The target is acylphosphatase from Bacteroidales.

Target sequence (residues unprefixed): MKSVAITVKGRVQGVGYRFFILRHAKELGVKGFVKNLTNGDVYIEATGTPEQIDTLVKHCWSGPISSIVKEVIVEDSPNAHSSLFAIIS

Starting antibody Fv (heavy chain H:, light chain L:, each numbered sequentially): VH: QVQLVQSGAEVKKPGASVKVSCKASGYTFTSYYINWVRQAPGQGLEWMGDINPYSGKTQYDKKFQGRVTMTRDTSISTAYMELSRLRSDDTAVYYCARSWRYPYTPKIIDVWGQGTTVTVSS VL: DIQMTQSPSFLSASVGDRVTITCRASQGINKLLAWYQQKPEKAPKRLIYAAINLASGVPSRFSGSGSGTEFTLTISSLQPEDFATYYCQQNYGTPVTFGQGTKLEIK

All structures and effects on binding described here are computed, not measured.

## Step 1

H:Y104 rests against K2, V4, P50, I53 and D54, while L:Y92 touches K58 and hydrogen-bonds to it through its own backbone. What does H:Y104R/L:Y92D do?

It brings a large predicted loss, leaving no reliable binding pose. Two charged side chains may be poor replacements for aromatic packing.

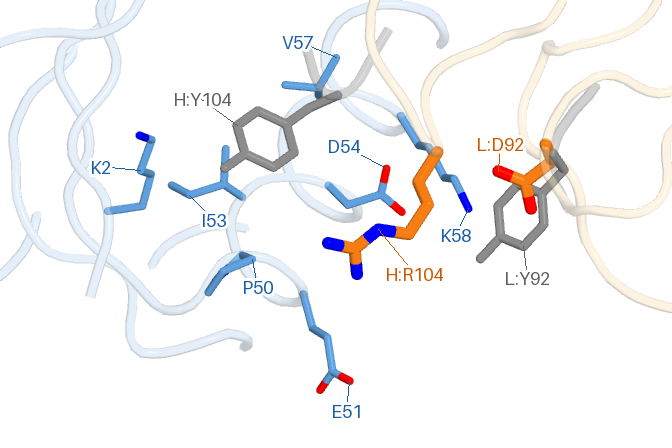
H:Y104R/L:Y92D overlaid on the earlier pose near P50, D54 and K58, with old side chains gray, new ones orange and target residues blue. The close-ups each come from a single predicted structure, whose polar contacts are dashed; the discussion ignores those that don't recur across predictions.

## Step 2

H:P106 and L:Y49 both contact W61, and L:Y49 hydrogen-bonds to the K70 backbone. How does H:P106M/L:Y49W fare?

The modelled interface deteriorates sharply, and its geometry becomes uncertain. Larger residues may crowd W61, and tryptophan lacks tyrosine's hydroxyl.

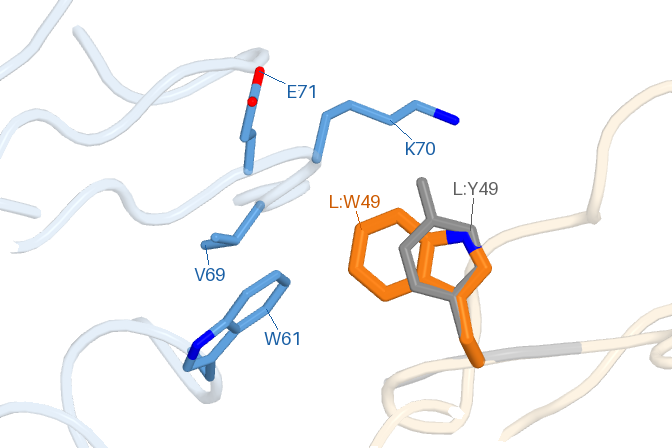
L:Y49W overlaid on the earlier pose near W61 and K70.

## Step 3

H:Y102 lies against I73, while L:N53 touches K70 and hydrogen-bonds to the V69 backbone. What follows from H:Y102V/L:N53Q?

The pair underperforms badly in silico, with no dependable placement. Glutamine's extra length might misalign the hydrogen bond, though either substitution could be responsible.

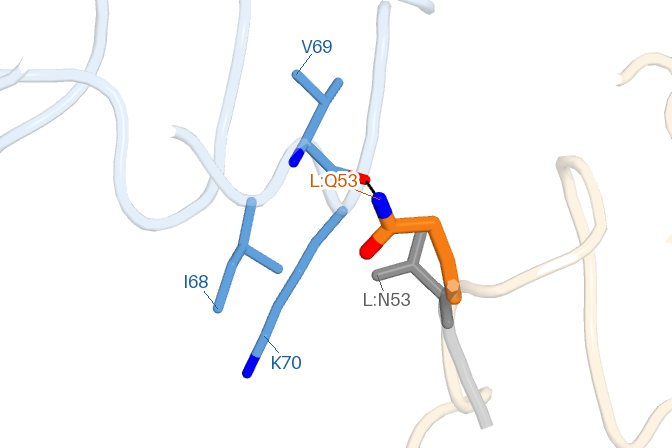
L:N53Q beside I68, V69 and K70.

## Step 4

L:A50 sits against W61. What happens with L:A50Y alone?

It is computed to be strongly unfavorable, and no trustworthy pose emerges. The space beside W61 probably fits a methyl group but not a ring.

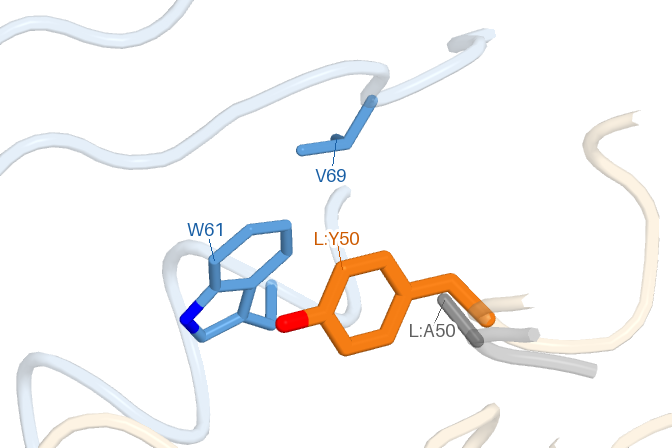
L:A50Y with W61 and V69.

## Step 5

L:N30 touches S62, and L:N53 engages V69 and K70. How does L:N30E/L:N53Y compare with the starting design?

The predicted loss is large, and the contacts are uncertain. Tyrosine may be unable to reproduce asparagine's bond to V69, but glutamate could also contribute.

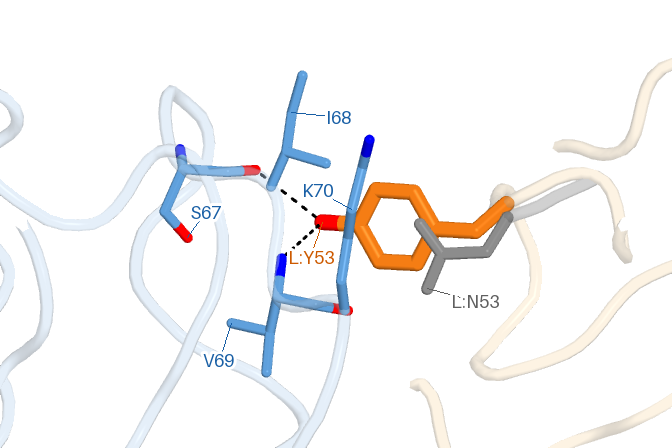
L:N53Y near I68, V69 and K70.

## Step 6

H:Y104N/L:N53Y replaces the ring lying on P50 and I53 and the amide bonded to V69. What is the effect?

The variant falls far behind in silico and cannot be placed reliably. It may disturb two separate anchoring points at once.

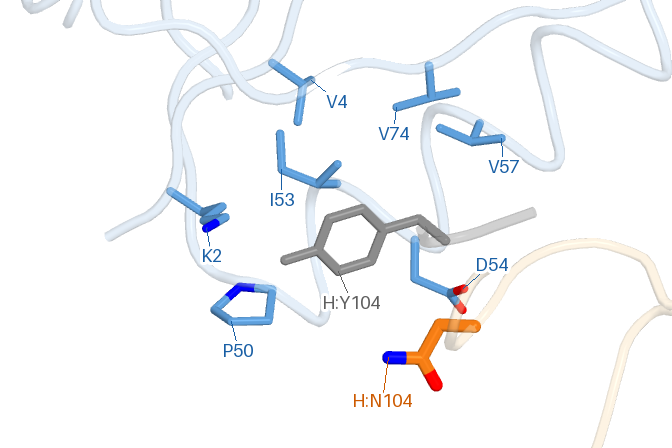
H:Y104N overlaid on the earlier pose near P50, I53 and D54.

## Step 7

H:Y102Q/H:Y104H replaces the tyrosine on I73 and the one spanning K2, V4, P50, I53 and D54. What is the effect?

The modelled interface improves greatly, and this becomes the current lead. H:Q102 contacts I73 and V74 and hydrogen-bonds to the backbone of V72 and V74. H:H104 stays against P50, I53 and D54, adding a hydrogen bond to D54. Between them, H:P103 now meets V74 and E75.

Glutamine's amide can both donate and accept hydrogen bonds, which likely suits an exposed strand, while histidine offers a ring and a partner for aspartate. Their separate contributions are unknown.

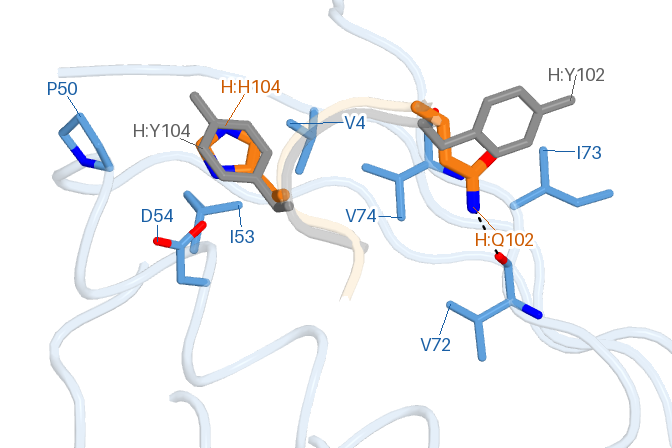
H:Y102Q/H:Y104H with P50, D54, V72 and V74.

## Step 8

In the current lead, L:I29 makes no consistent target contact and L:K31 rests on S62. What does L:I29V/L:K31R change?

It gives a predicted gain, and both substitutions are carried forward. L:R31 hydrogen-bonds to the backbone of S62, I65 and S67, while L:V29 still lacks a steady contact. Arginine's several donors plausibly suit this helix end and loop, although valine could help indirectly.

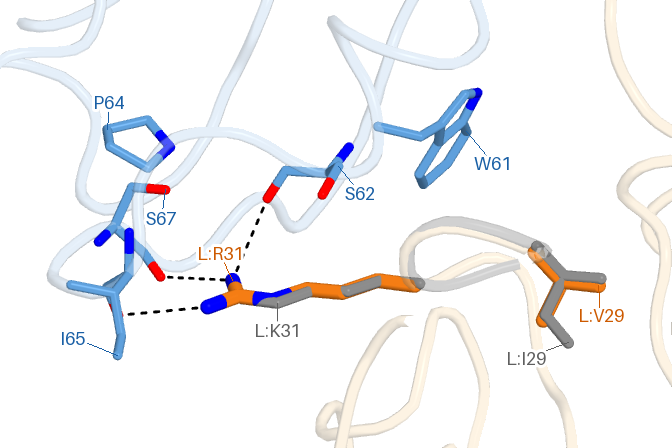
L:I29V/L:K31R with S62, I65 and S67.

## Step 9

H:P103 contacts V74 and E75, and L:R31 bonds to S62, I65 and S67. How does H:P103T/L:R31P perform?

It is computed to be highly unfavorable. H:T103 only grazes the target, and L:P31 touches W61 and S62 without hydrogen bonding. The H:Q102 bond to V72 also disappears, as does packing of L:Y49 on W61 and L:I52 on I68. Both loops probably lose their fit.

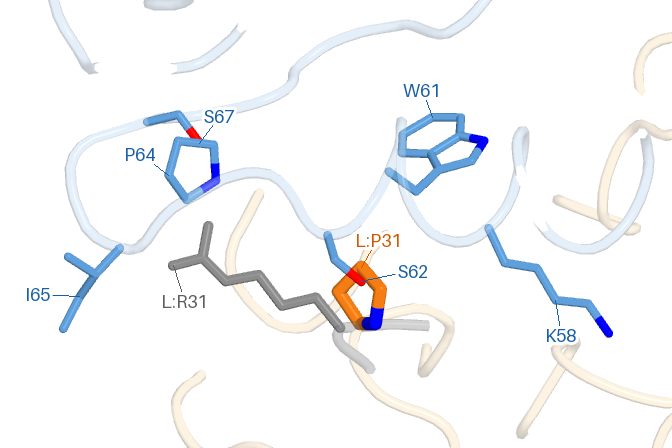
L:R31P beside W61, S62, I65 and S67.

## Step 10

H:P103 lies along V74 and E75, while L:Y49 engages W61 and the K70 backbone. What comes of H:P103G/L:Y49V?

A large predicted loss follows, with no credible pose. Glycine may loosen the loop, and valine cannot supply tyrosine's side-chain hydrogen bond.

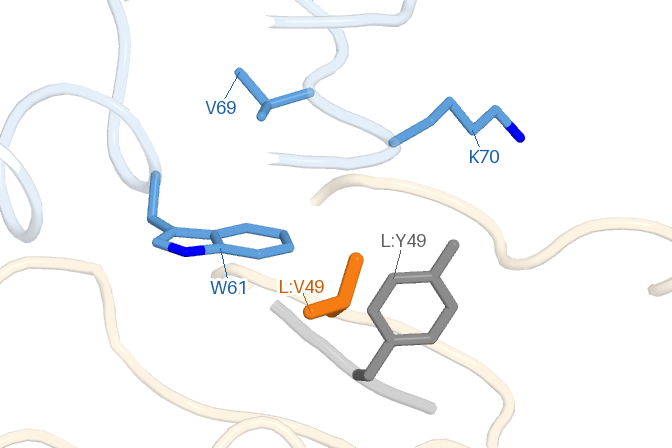
L:Y49V near W61, V69 and K70.

## Step 11

H:T105 just brushes V57 and V74, and H:I108 contacts W61. How does the interface respond to H:T105F/H:I108F?

The modelled interface deteriorates markedly. Both phenylalanines reach W61 and H:H104 gains K2, but L:Y49 loses W61 and H:P103 leaves V74 and E75. The added bulk seems to displace existing contacts.

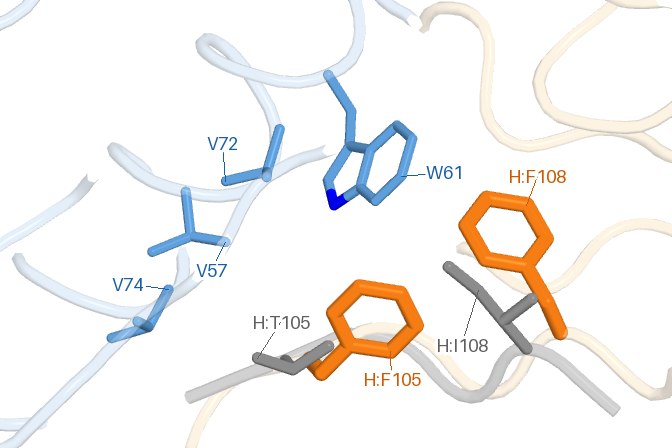
H:T105F/H:I108F with V57, W61 and V74.

## Step 12

H:H104 touches P50 and I53 and bonds to D54, while H:I108 leans on W61. Where does H:H104N/H:I108V land?

It greatly underperforms the current lead in silico, leaving the pose unresolved. The smaller side chains may underfill their sites.

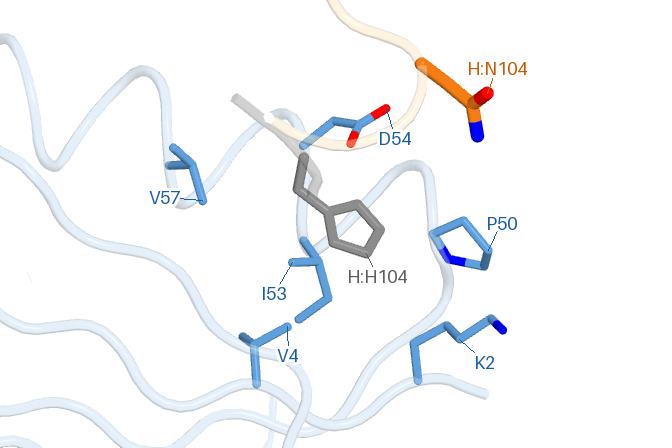
H:H104N overlaid on the earlier pose near P50, I53 and D54.

## Step 13

H:P103 sits on V74 and E75. What does H:P103K do by itself?

The result is a large predicted loss. Lysine forms a salt bridge with D76 but approaches the positive K2. H:Q102 loses its packing against V74, although H:H104 gains V74 and H:W100 gains W61. Charge repulsion and the loss of proline's rigidity may outweigh the new contacts.

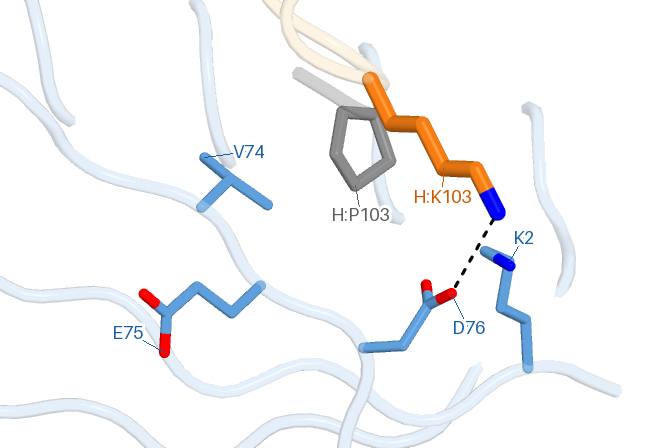
H:P103K among K2, V74, E75 and D76.

## Step 14

H:I108 presents a hydrophobic surface to W61. What about H:I108Q?

It is computed to be roughly neutral, so the current lead keeps isoleucine. Glutamine still lies against W61, suggesting that this contact tolerates a polar residue of similar size.

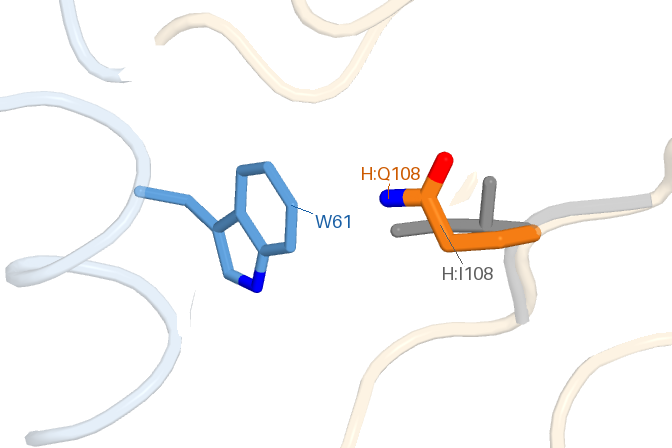
H:I108Q beside W61.

## Step 15

In the current lead, L:N30 only skims K58, H59 and S62. How does L:N30L fare?

It outperforms in silico and becomes the current lead. Leucine settles against all three residues, probably because its nonpolar branch fits the lysine's carbon chain and the histidine ring on this helix.

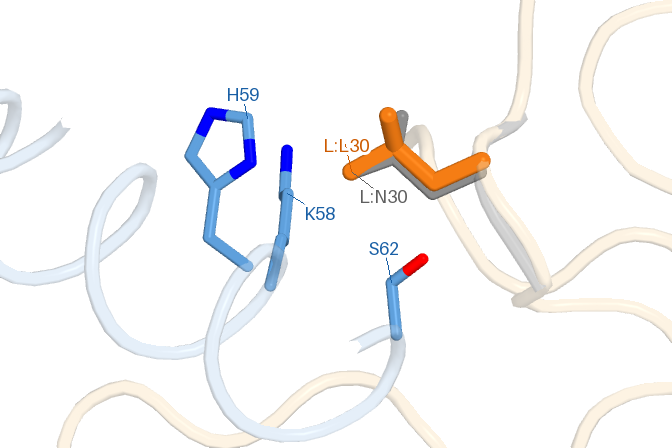
L:N30L with K58, H59 and S62.

## Step 16

H:H104 contacts P50, I53 and D54 and hydrogen-bonds to D54. What follows from H:H104M?

The substitution is computed to be unfavorable. Methionine keeps the packing and adds K2, but the D54 bond is gone. H:Q102 also loses packing against V74, and H:P103 against E75, while L:N53 gains K70. Packing alone apparently cannot replace histidine's polar contact.

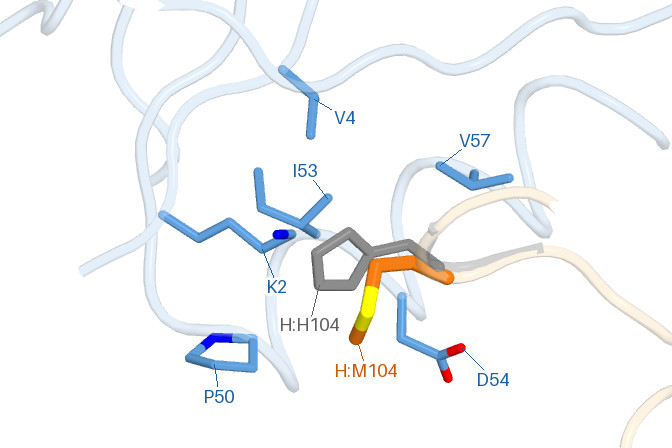
H:H104M near K2, P50, I53 and D54.

## Step 17

H:Q102 bonds to the V72 and V74 backbone, and L:A50 touches W61. What does H:Q102L/L:A50Y do?

The modelled interface deteriorates severely, with no reliable arrangement. Leucine lacks glutamine's amide, but L:A50Y alone caused a large predicted loss in step 4 and could explain this one.

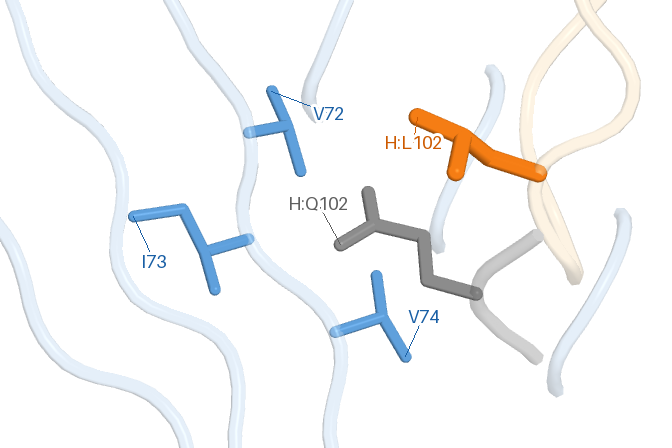
H:Q102L beside V72, I73 and V74.

## Step 18

Besides its two bonds to the target backbone, H:Q102 rests on I73 and V74. How does H:Q102R compare?

It underperforms in silico. Arginine retains only the I73 contact, which suggests that this strand prefers a compact donor and acceptor to a long, charged donor.

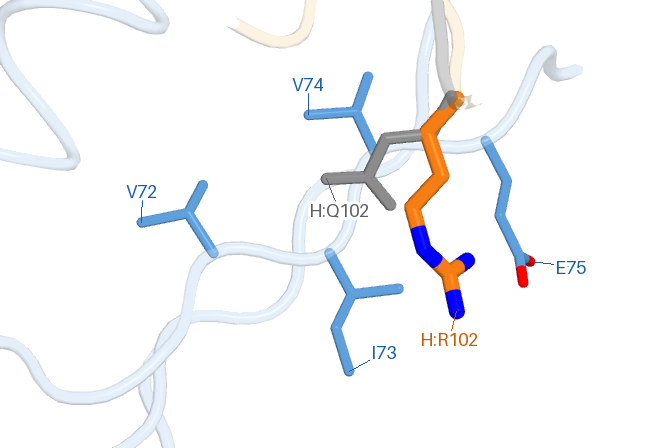
H:Q102R with V72, I73, V74 and E75.

## What the predictions favor

The best design comes from step 15 and carries H:Y102Q/H:Y104H/L:I29V/L:N30L/L:K31R. It far outperforms the start in silico, with a confidently modelled interface.

Final sequence: VH: QVQLVQSGAEVKKPGASVKVSCKASGYTFTSYYINWVRQAPGQGLEWMGDINPYSGKTQYDKKFQGRVTMTRDTSISTAYMELSRLRSDDTAVYYCARSWRQPHTPKIIDVWGQGTTVTVSS VL: DIQMTQSPSFLSASVGDRVTITCRASQGVLRLLAWYQQKPEKAPKRLIYAAINLASGVPSRFSGSGSGTEFTLTISSLQPEDFATYYCQQNYGTPVTFGQGTKLEIK

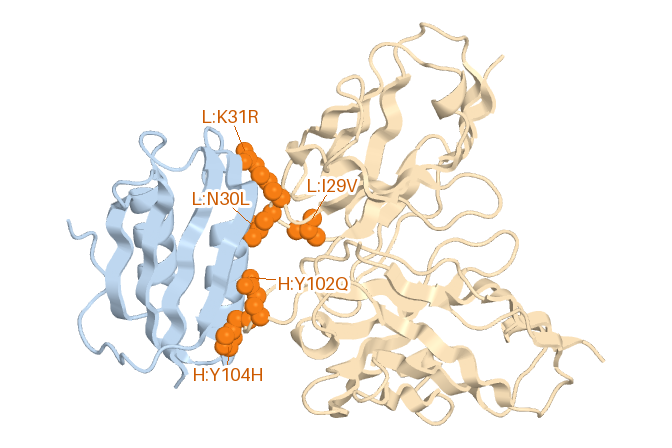
The final complex, with the target pale blue, the binder pale orange and substituted side chains as orange spheres.

The predictions favor side chains that hydrogen-bond to the target's backbone: H:Q102 at V72 and V74, L:R31 at S62, I65 and S67, L:Y49 at K70, and L:N53 at V69. They also favor a rigid H:P103, a hydrogen-bonding ring at H:H104 beside D54, and a nonpolar L:L30 on the helix, where L:Y92 holds K58.

W61 is the packing center, surrounded by H:P106, H:I108, L:L32, L:Y49 and the small L:A50, with glutamine tolerated in place of H:I108. The predictions argue against extra bulk around W61, lysine in place of H:P103 near K2, and giving up established hydrogen bonds for packing alone.